# Shaping an antibody interface against a RidA family protein

The starting design is an antibody Fv that sits against a mostly helical, largely acidic surface of a RidA family protein from Pseudomonadota. However plausible they look, all structures and binding effects here are computed, not measured.

Target: MTIERIRVKTRSSPVLRHNDTVYLTGQIGEGATVTEQTKSCLARIDALLAEVGTDKRHLLQATIWLADMGDYDAVNEVWDAWVPEGCAPVRSCGEVSVLDPNSRVEIIIIAAMPAA

Starting design: VH: DVQLQESGPSLVKPSQTLSLTCSVTGDSVSDGSWSWIRKFPGNRLEYMGYVNLAGKTYYNPSLKSRISITRDTSKNQYYLDLNSVTTEDTATYYCANLRRYYWGQGTLVTVSA VL: DIVLTQSPATLSVTPGNSVSLSCRASQSVEILLHWYQQKSHESPRLLIKYISKLESGIPSRFSGSGSGTDFTLSINSVETEDFGMYFCQQGEDKPFTFGGGTKLEIK

Computed backbone of the complex, before any changes:
């Protein structure tokens, strides 16, 4: 059983691998609109998955936190275009008290490593 | 305020290609998922397909070999081409975004000799 | 394809009375069921999304209910501007599909 923590910080690890499972800390993105923030957030997730040798075809679980459920449709429009056909993870989306005043979306990913 | 407007011919001959344009204002074509939907005489609605913000397309299997949906982000437009039309393709054609619930006014296209 | 069956096909009502329109799905559409109104020579207008969420600017006399495969659009105290066609639409599975419609007309 092996736990590999990448760039460990005091309170959290941005990326953690346990055997064949990868855990990402919650990701936020930048942008003036929730559409831009969601695109930025997913691009950061793509980069982190690639850093450890996997990709969005190997998603297991996604949790989406919204500051306001009124953004549900806009976030889903971006999400649905990003997810590869047939590779949708288990998913939950809900409203939470916001992290910082400018963030409207945060996405938490668990993914698998590709088969050897 | 997002507005969608269909344009193109109102009459097309059988065996030709039906080509329509949707002009989008108030939103960027690169930021959305843009669909074509048609309403036949008798009020039956049929979802035809989309092009999404990643540029990927989906086509209703009933139309798969005949339909093409494309976009031009510099003109903020997206397009429908429906090949080899017959009189059964006579319908009102709508451009739409079904994730944001935007619809155009619709344009009647009659397929007739 | 998920088939949406609307009933009745036509509903005649005197203004001021209340009505309910039915939409039944051939398999579960979860919460991805929306209701549209379409008047003659107009584009469809969203009334209710996700079964029961009233769209901004739509009068509160409209409401939606149901779950899974059985859905209802209710109009309390129908007004003359409410006459027209009503469609349900599912977004759970591609191709997305629409009901055959219910025509609401003056009695």
């Amino acid at each position: 059983m092996t736990i590999e923590r990448i760039r460990v910080k005091t309170r959290s690890s941005p990326v953690l691998r346990h055997n064949d499972t990868v855990y990402l800390t919650g990701q936020i993105g930048e942008g003036a609109t929730v559409t831009e923030q969601t695109k930025s957030c997913l691009a950061r997730i793509d980069a982190l998955l690639a850093e450890v040798g996997t990709d969005k075809r190997h998603l297991l679980q996604a949790t989406i936190w919204l500051a306001d459920m009124g953004d549900y449709d806009a976030v889903n429009e971006v999400w649905d275009a990003w997810v590869p056909e047939g590779c949708a993870p288990v998913r939950s989306c809900g409203e939470v008290s916001v992290l910082d005043p400018n963030s409207r979306v945060e996405i938490i990913i668990i993914a698998a490593m590709p088969a050897a | 305020d997002v507005q969608l407007q269909e344009s193109g011919p109102s009459l097309v001959k059988p065996s030709q290609t039906l080509s329509l344009t949707c002009s989008v204002t108030g939103d960027s074509v690169s930021d959305g998922s843009w669909s074509w939907i048609r309403k036949f005489p008798g009020n039956r609605l049929e979802y035809m397909g989309y092009v999404n913000l990643a540029g990927k397309t989906y086509y209703n299997p009933s139309l798969k070999s005949r339909i093409s949906i494309t976009r031009d982000t510099s003109k903020n437009q997206y397009y429908l081409d429906l090949n080899s039309v017959t009189t059964e393709d006579t319908a009102t054609y709508y451009c739409a975004n079904l994730r944001r619930y935007y619809w155009g006014q619709g344009t009647l296209v009659t397929v007739s000799a | 394809d998920i088939v949406l069956t609307q009933s009745p096909a036509t509903l005649s009502v005197t203004p001021g009375n209340s009505v309910s329109l039915s939409c039944r799905a051939s398999q579960s559409v979860e919460i991805l069921l929306h209701w549209y109104q379409q008047k003659s020579h107009e584009s469809p207008r969203l009334l209710i999304k996700y079964i029961s969420k009233l769209e901004s600017g739509i009068p509160s006399r409209f409401s939606g209910s149901g779950s899974g495969t059985d859905f209802t659009l209710s109009i309390n105290s129908v007004e003359t501007e409410d006459f027209g066609m009503y469609f349900c639409q599912q977004g759970e599975d591609k191709p997305f599909t629409f009901g055959g419609g219910t025509k609401l007309e003056i009695k």

Numbering is sequential along each chain. Antibody residues carry the label VH or VL, and unlabelled residues belong to the target.

Target Glu77 lies at the centre, hydrogen bonded to VH Asn97 and the backbone of VH Ser33, with VH Leu53, VH Arg99 and VH Arg100 gathered around it. Nearby, Asp73 meets VH Tyr101, VL Tyr50 and VL Lys49. Salt bridges also join VH Asp31 to Lys39, VH Arg99 to Asp80, and VL Lys94 to Glu85.

Each design is compared with the parent sequence, the best found so far. Substitutions carry forward only when predicted affinity rises.

## CDR-H2 and the CDR-L1 edge

With VH p.Leu53Met, predicted affinity falls sharply. The leucine rests against Glu77, Val78 and Ala81, whereas the methionine design cannot be placed reliably on the target. A flexible, unbranched side chain may fill this small hydrophobic patch poorly.

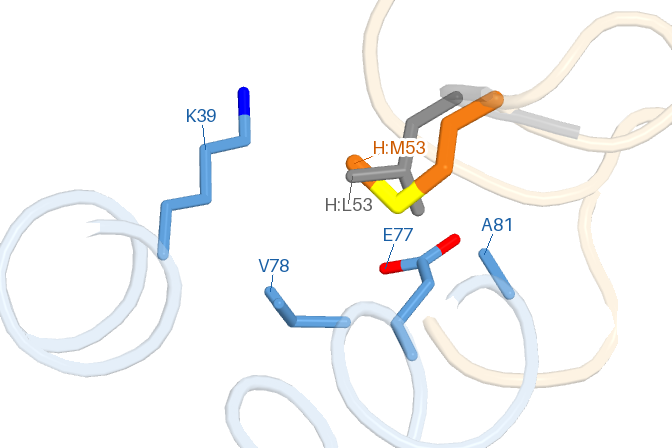
VH p.Leu53Met beside target Lys39, Glu77, Val78 and Ala81, with the old side chain gray, the new one orange and target residues blue. Only one of the repeated predictions is pictured each time, with dashes for its possible hydrogen bonds; only those that persist from model to model count as bonds in the text.

VL p.Leu32Asp leaves predicted affinity about level. Neither side chain keeps a steady hold on the target. Elsewhere, VH Arg99 loses its packing against Asp80 and VL Lys49 its salt bridge to Asp73, at no evident cost.

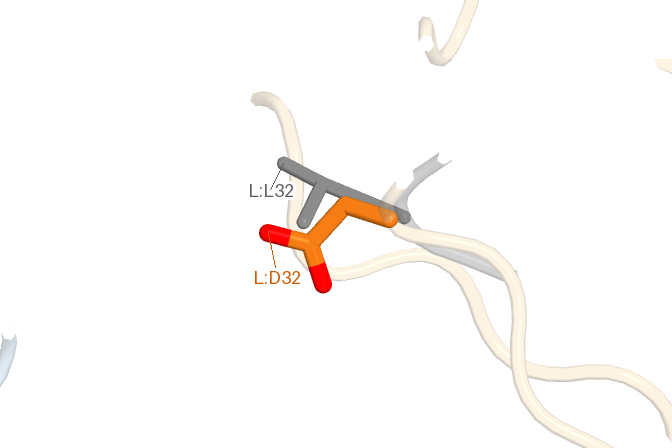
VL p.Leu32Asp, with no target residue near enough to draw.

VH p.Leu53Ile raises predicted affinity and enters the parent sequence. Isoleucine stays against Glu77 and Val78 but gives up Ala81. Since it reaches nothing new, the benefit may come from branching nearer the backbone, which restricts side-chain motion.

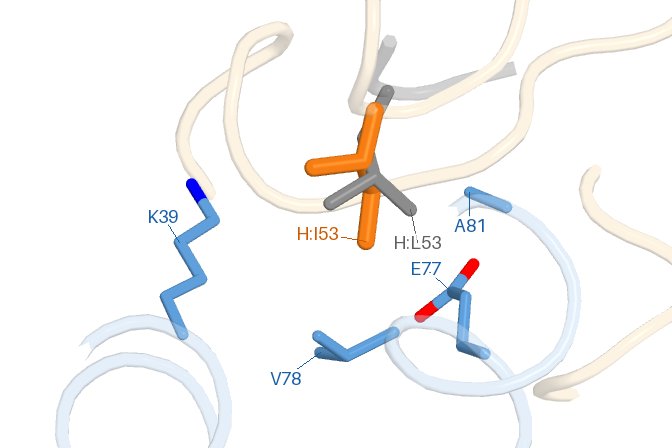
VH p.Leu53Ile beside target Lys39, Glu77, Val78 and Ala81.

## CDR-H3 and VL along the acidic helix

Predicted affinity drops steeply with VH p.Asn97Val. The asparagine hydrogen bonds to Glu77, and without it no dependable complex emerges. Valine's side chain cannot donate that bond, so it probably leaves the central carboxylate short of a partner.

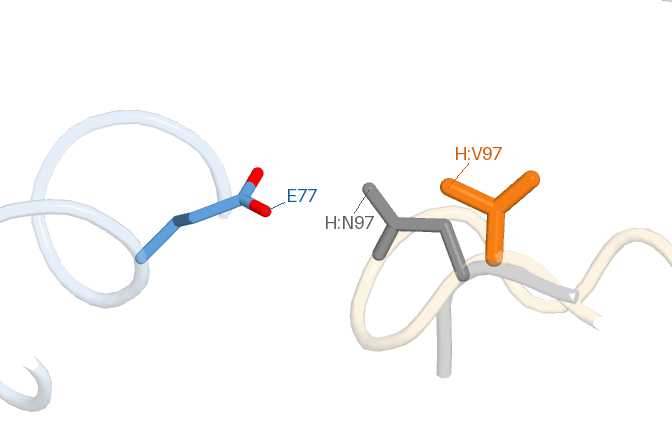
VH p.Asn97Val beside target Glu77.

For VH p.Arg99Tyr + VL p.Tyr50Gln, predicted affinity rises, and both substitutions are kept. VH Tyr99 replaces the salt bridge to Asp80 with a hydrogen bond and extends the packing from Glu77 and Asp80 to Asp73 and Asn76. VL Gln50 leaves Tyr72 and Asp73 to bond with the Met69 backbone.

The neighbours adjust too. VH Arg100 leaves Asp73, hydrogen bonds to Thr35 and forms a salt bridge with Glu77. VL Ile31 meets Tyr72, while CDR-H1 loses some contact with Thr35 and Lys39. A broad ring along the helix is an appealing explanation, but neither substitution is tested alone.

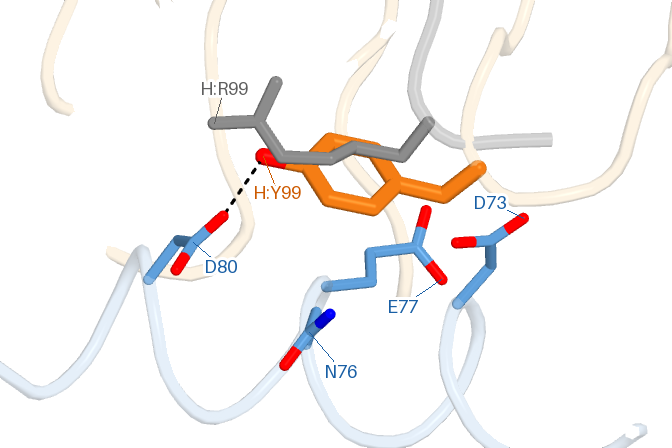
VH p.Arg99Tyr beside target Asp73, Asn76, Glu77 and Asp80.

VH p.Tyr99Ile + VH p.Tyr101Ala brings a large fall in predicted affinity. The tyrosines supply ring surface and hydrogen bonds, to Asp80 and Asp73 respectively. Their smaller aliphatic replacements offer neither, which may be why the design finds no convincing placement.

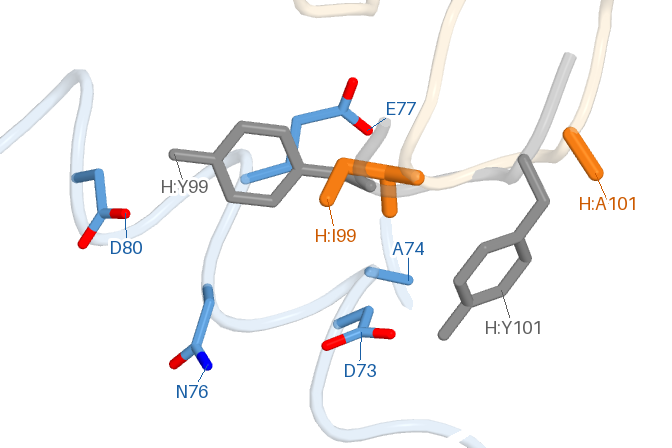
VH p.Tyr99Ile + VH p.Tyr101Ala beside target Asp73, Ala74, Asn76, Glu77 and Asp80.

Predicted affinity hardly moves with VL p.Leu32Lys + VL p.Gln50Gly. These positions let go of Tyr72 and Met69, VH Tyr101 parts from Asp73, and VH Ile53 from Lys39. In return, the CDR-H1 contacts and the VL Lys49 salt bridge reappear, perhaps offsetting the losses.

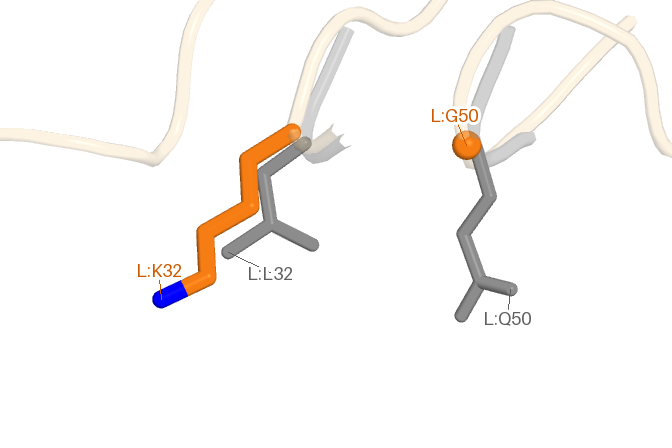
VL p.Leu32Lys + VL p.Gln50Gly, with the old binder laid onto the new pose and no target residue near enough to draw.

With VH p.Tyr99Arg + VL p.Leu32Glu, predicted affinity falls. Arginine recovers the Asp80 salt bridge but covers less of the helix. VL Glu32 loses the leucine's contact with Tyr72 and brings a negative charge close to Asp73. Reduced packing, repulsion or both could be responsible, and renewed contacts from CDR-H1 and a bond from VL Gln50 to Asp73 do not make up the difference.

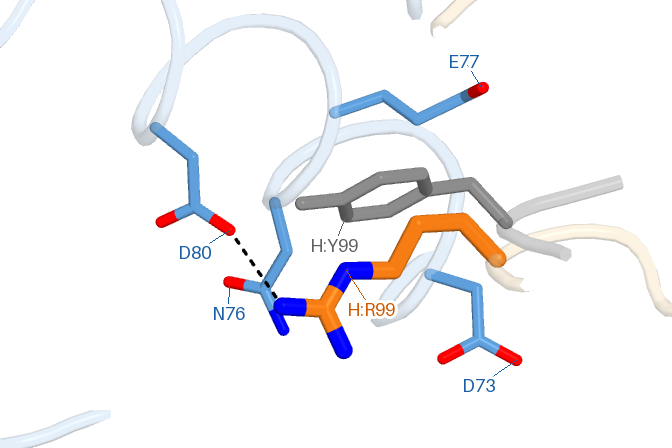
VH p.Tyr99Arg beside target Asp73, Asn76, Glu77 and Asp80.

## The Val78 patch and the surroundings of Asp73

VH p.Ile53Phe + VH p.Tyr101Phe makes little difference to predicted affinity. VH Phe53 adds Ala81 to the isoleucine's contacts, while VH Phe101 stays against Asp73 but lacks the hydroxyl to bond with it. VL Gln50 now bonds to Asp73, possibly compensating.

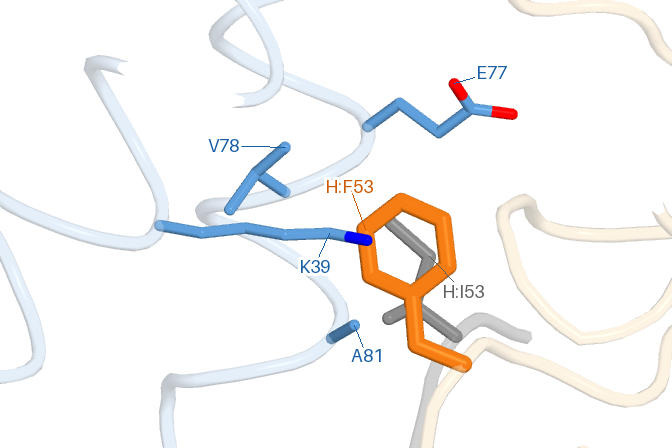
VH p.Ile53Phe beside target Lys39, Glu77, Val78 and Ala81.

VH p.Arg100Leu sends predicted affinity far down. Leucine can reproduce neither the arginine's hydrogen bond to Thr35 nor its salt bridge to Glu77, and the modelled complex becomes uncertain. This lone substitution suggests that a long, positive side chain suits the acidic surface here.

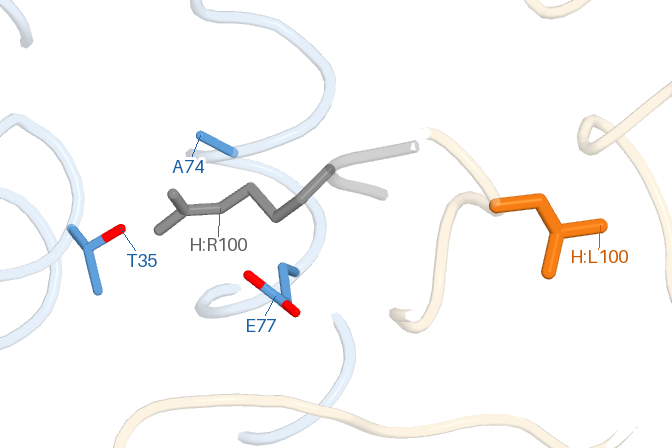
VH p.Arg100Leu laid onto the earlier design's pose, beside target Thr35, Ala74 and Glu77.

Predicted affinity holds steady with VH p.Ala54Ile + VL p.Gln50Trp. VH position 54 only grazes Ala81 with either side chain. The tryptophan trades the bond to the Met69 backbone for one to Asp73 and spreads over Met69, Gly70, Tyr72 and Asp73. Salt bridges from VL Lys49 and VL Lys94 also return, so the contacts do not explain the lack of gain.

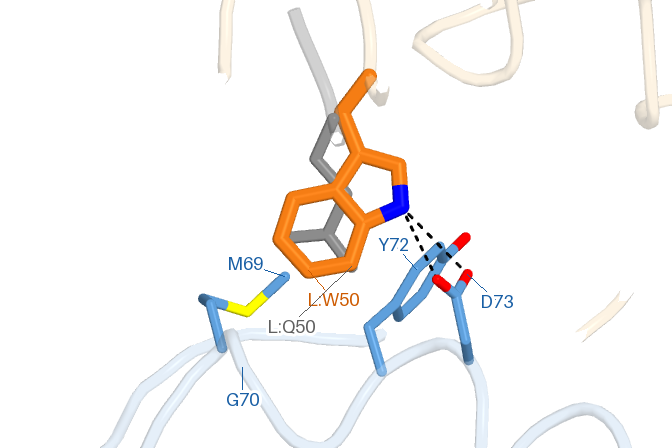
VL p.Gln50Trp beside target Met69, Gly70, Tyr72 and Asp73.

A steep fall in predicted affinity follows VH p.Tyr99Gln + VL p.Ile31Trp. In the parent sequence, the tyrosine lies along the acidic helix and the isoleucine touches Tyr72; the new design has no trustworthy arrangement to inspect. Losing the VH ring, crowding Tyr72 with tryptophan, or both may be the cause.

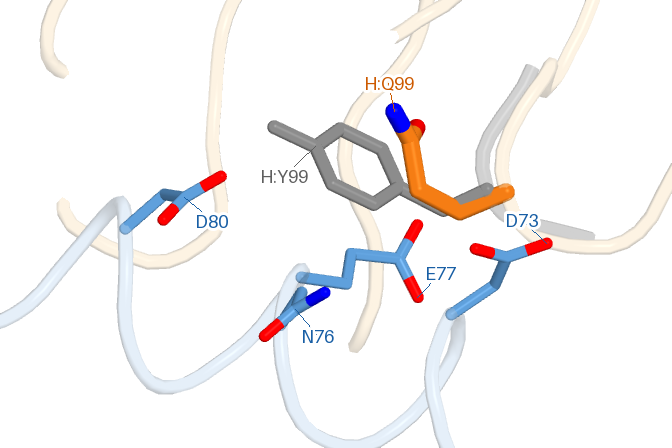
VH p.Tyr99Gln beside target Asp73, Asn76, Glu77 and Asp80.

With VH p.Ile53Tyr + VL p.His34Tyr, predicted affinity is essentially unchanged. VH Tyr53 exchanges Glu77 for Ala81 while keeping Lys39 and Val78. VL Tyr34 presses against and bonds to Asp73, which the histidine only brushes, but VH Arg100 loses its bond to Thr35. Gains and losses may cancel.

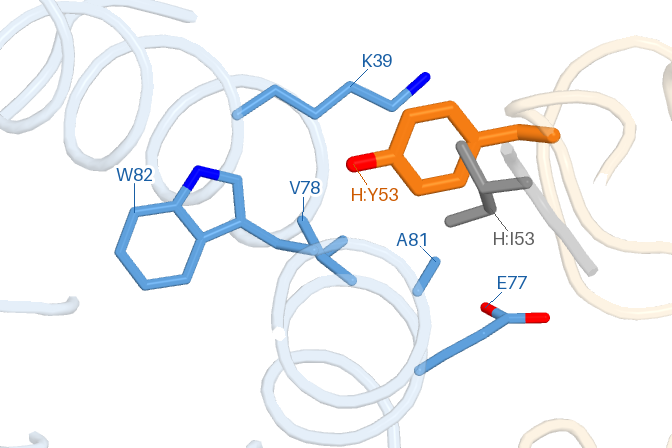
VH p.Ile53Tyr beside target Lys39, Glu77, Val78, Ala81 and Trp82.

## CDR-H1 and its neighbours around Glu77

Predicted affinity rises with VH p.Ser33Asn + VL p.Gln50Tyr, making this the parent sequence. VH Asn33 keeps the backbone bond to Glu77, lies against that residue and adds a bond to its backbone. The restored VL Tyr50 leaves Met69 for Tyr72 and Asp73.

VH Ser30, VH Asp31 and VL Lys49 recover their starting contacts, while CDR-L1 releases Tyr72 and VH Ile53 releases Lys39. A closer grip on Glu77 plausibly helps, though its effect cannot be separated from the tyrosine's.

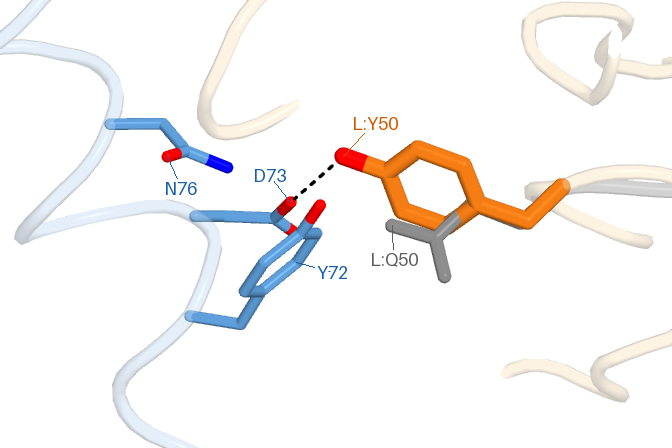
VL p.Gln50Tyr beside target Tyr72, Asp73 and Asn76, with the old binder laid onto the new pose.

VH p.Asn33Phe + VH p.Tyr99Val lowers predicted affinity greatly. It removes side chains that bond to Glu77 and Asp80, and no reliable binding mode remains. Phenylalanine may be too bulky beside Glu77, and valine too short to cover the helix.

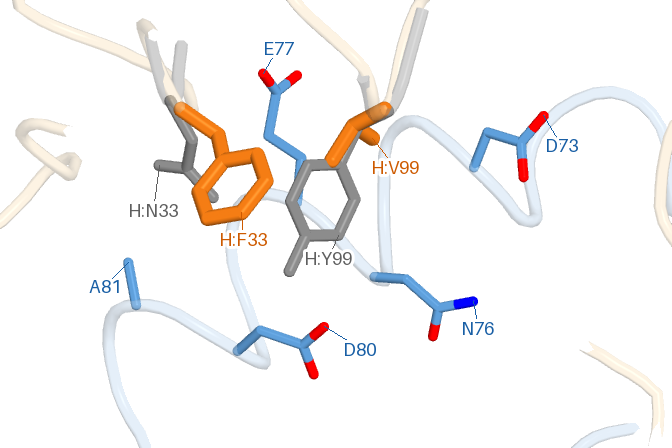
VH p.Asn33Phe + VH p.Tyr99Val laid onto the earlier design's pose, beside target Asp73, Asn76, Glu77, Asp80 and Ala81.

## The whole interface

The best design differs from the start by VH p.Ser33Asn + VH p.Leu53Ile + VH p.Arg99Tyr, with VL back at its original sequence. Its predicted affinity is far higher, and its interface is modelled with confidence.

Final design: VH: DVQLQESGPSLVKPSQTLSLTCSVTGDSVSDGNWSWIRKFPGNRLEYMGYVNIAGKTYYNPSLKSRISITRDTSKNQYYLDLNSVTTEDTATYYCANLYRYYWGQGTLVTVSA VL: DIVLTQSPATLSVTPGNSVSLSCRASQSVEILLHWYQQKSHESPRLLIKYISKLESGIPSRFSGSGSGTDFTLSINSVETEDFGMYFCQQGEDKPFTFGGGTKLEIK

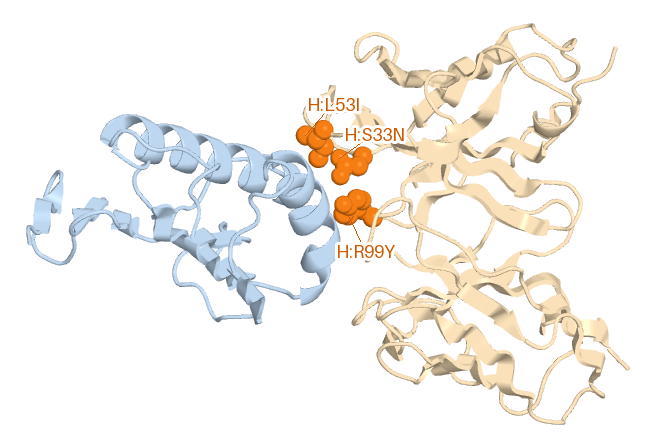
The final complex, with the target pale blue, the binder pale orange and side chains that differ from the start as orange spheres.

The predictions favor hydrogen-bond donors around Glu77, from VH Asn33 and VH Asn97, and aromatic rings along the acidic helix, with VH Tyr99 reaching Asp80 and VH Tyr101 meeting Asp73. Of these, only VH Asn97 is tested alone. They also favor keeping VH Arg100, although it shows no steady contact in the final model. Against Val78, VH position 53 does better with isoleucine than leucine and tolerates rings in paired substitutions. VL position 50 is more permissive, and extra contact there need not raise predicted affinity.

The changes to avoid, by these predictions, are methionine at VH position 53, aliphatic replacements for VH Asn97 or VH Arg100, and combinations that remove the ring at VH position 99. Negative charge close to Asp73 is probably unwelcome too.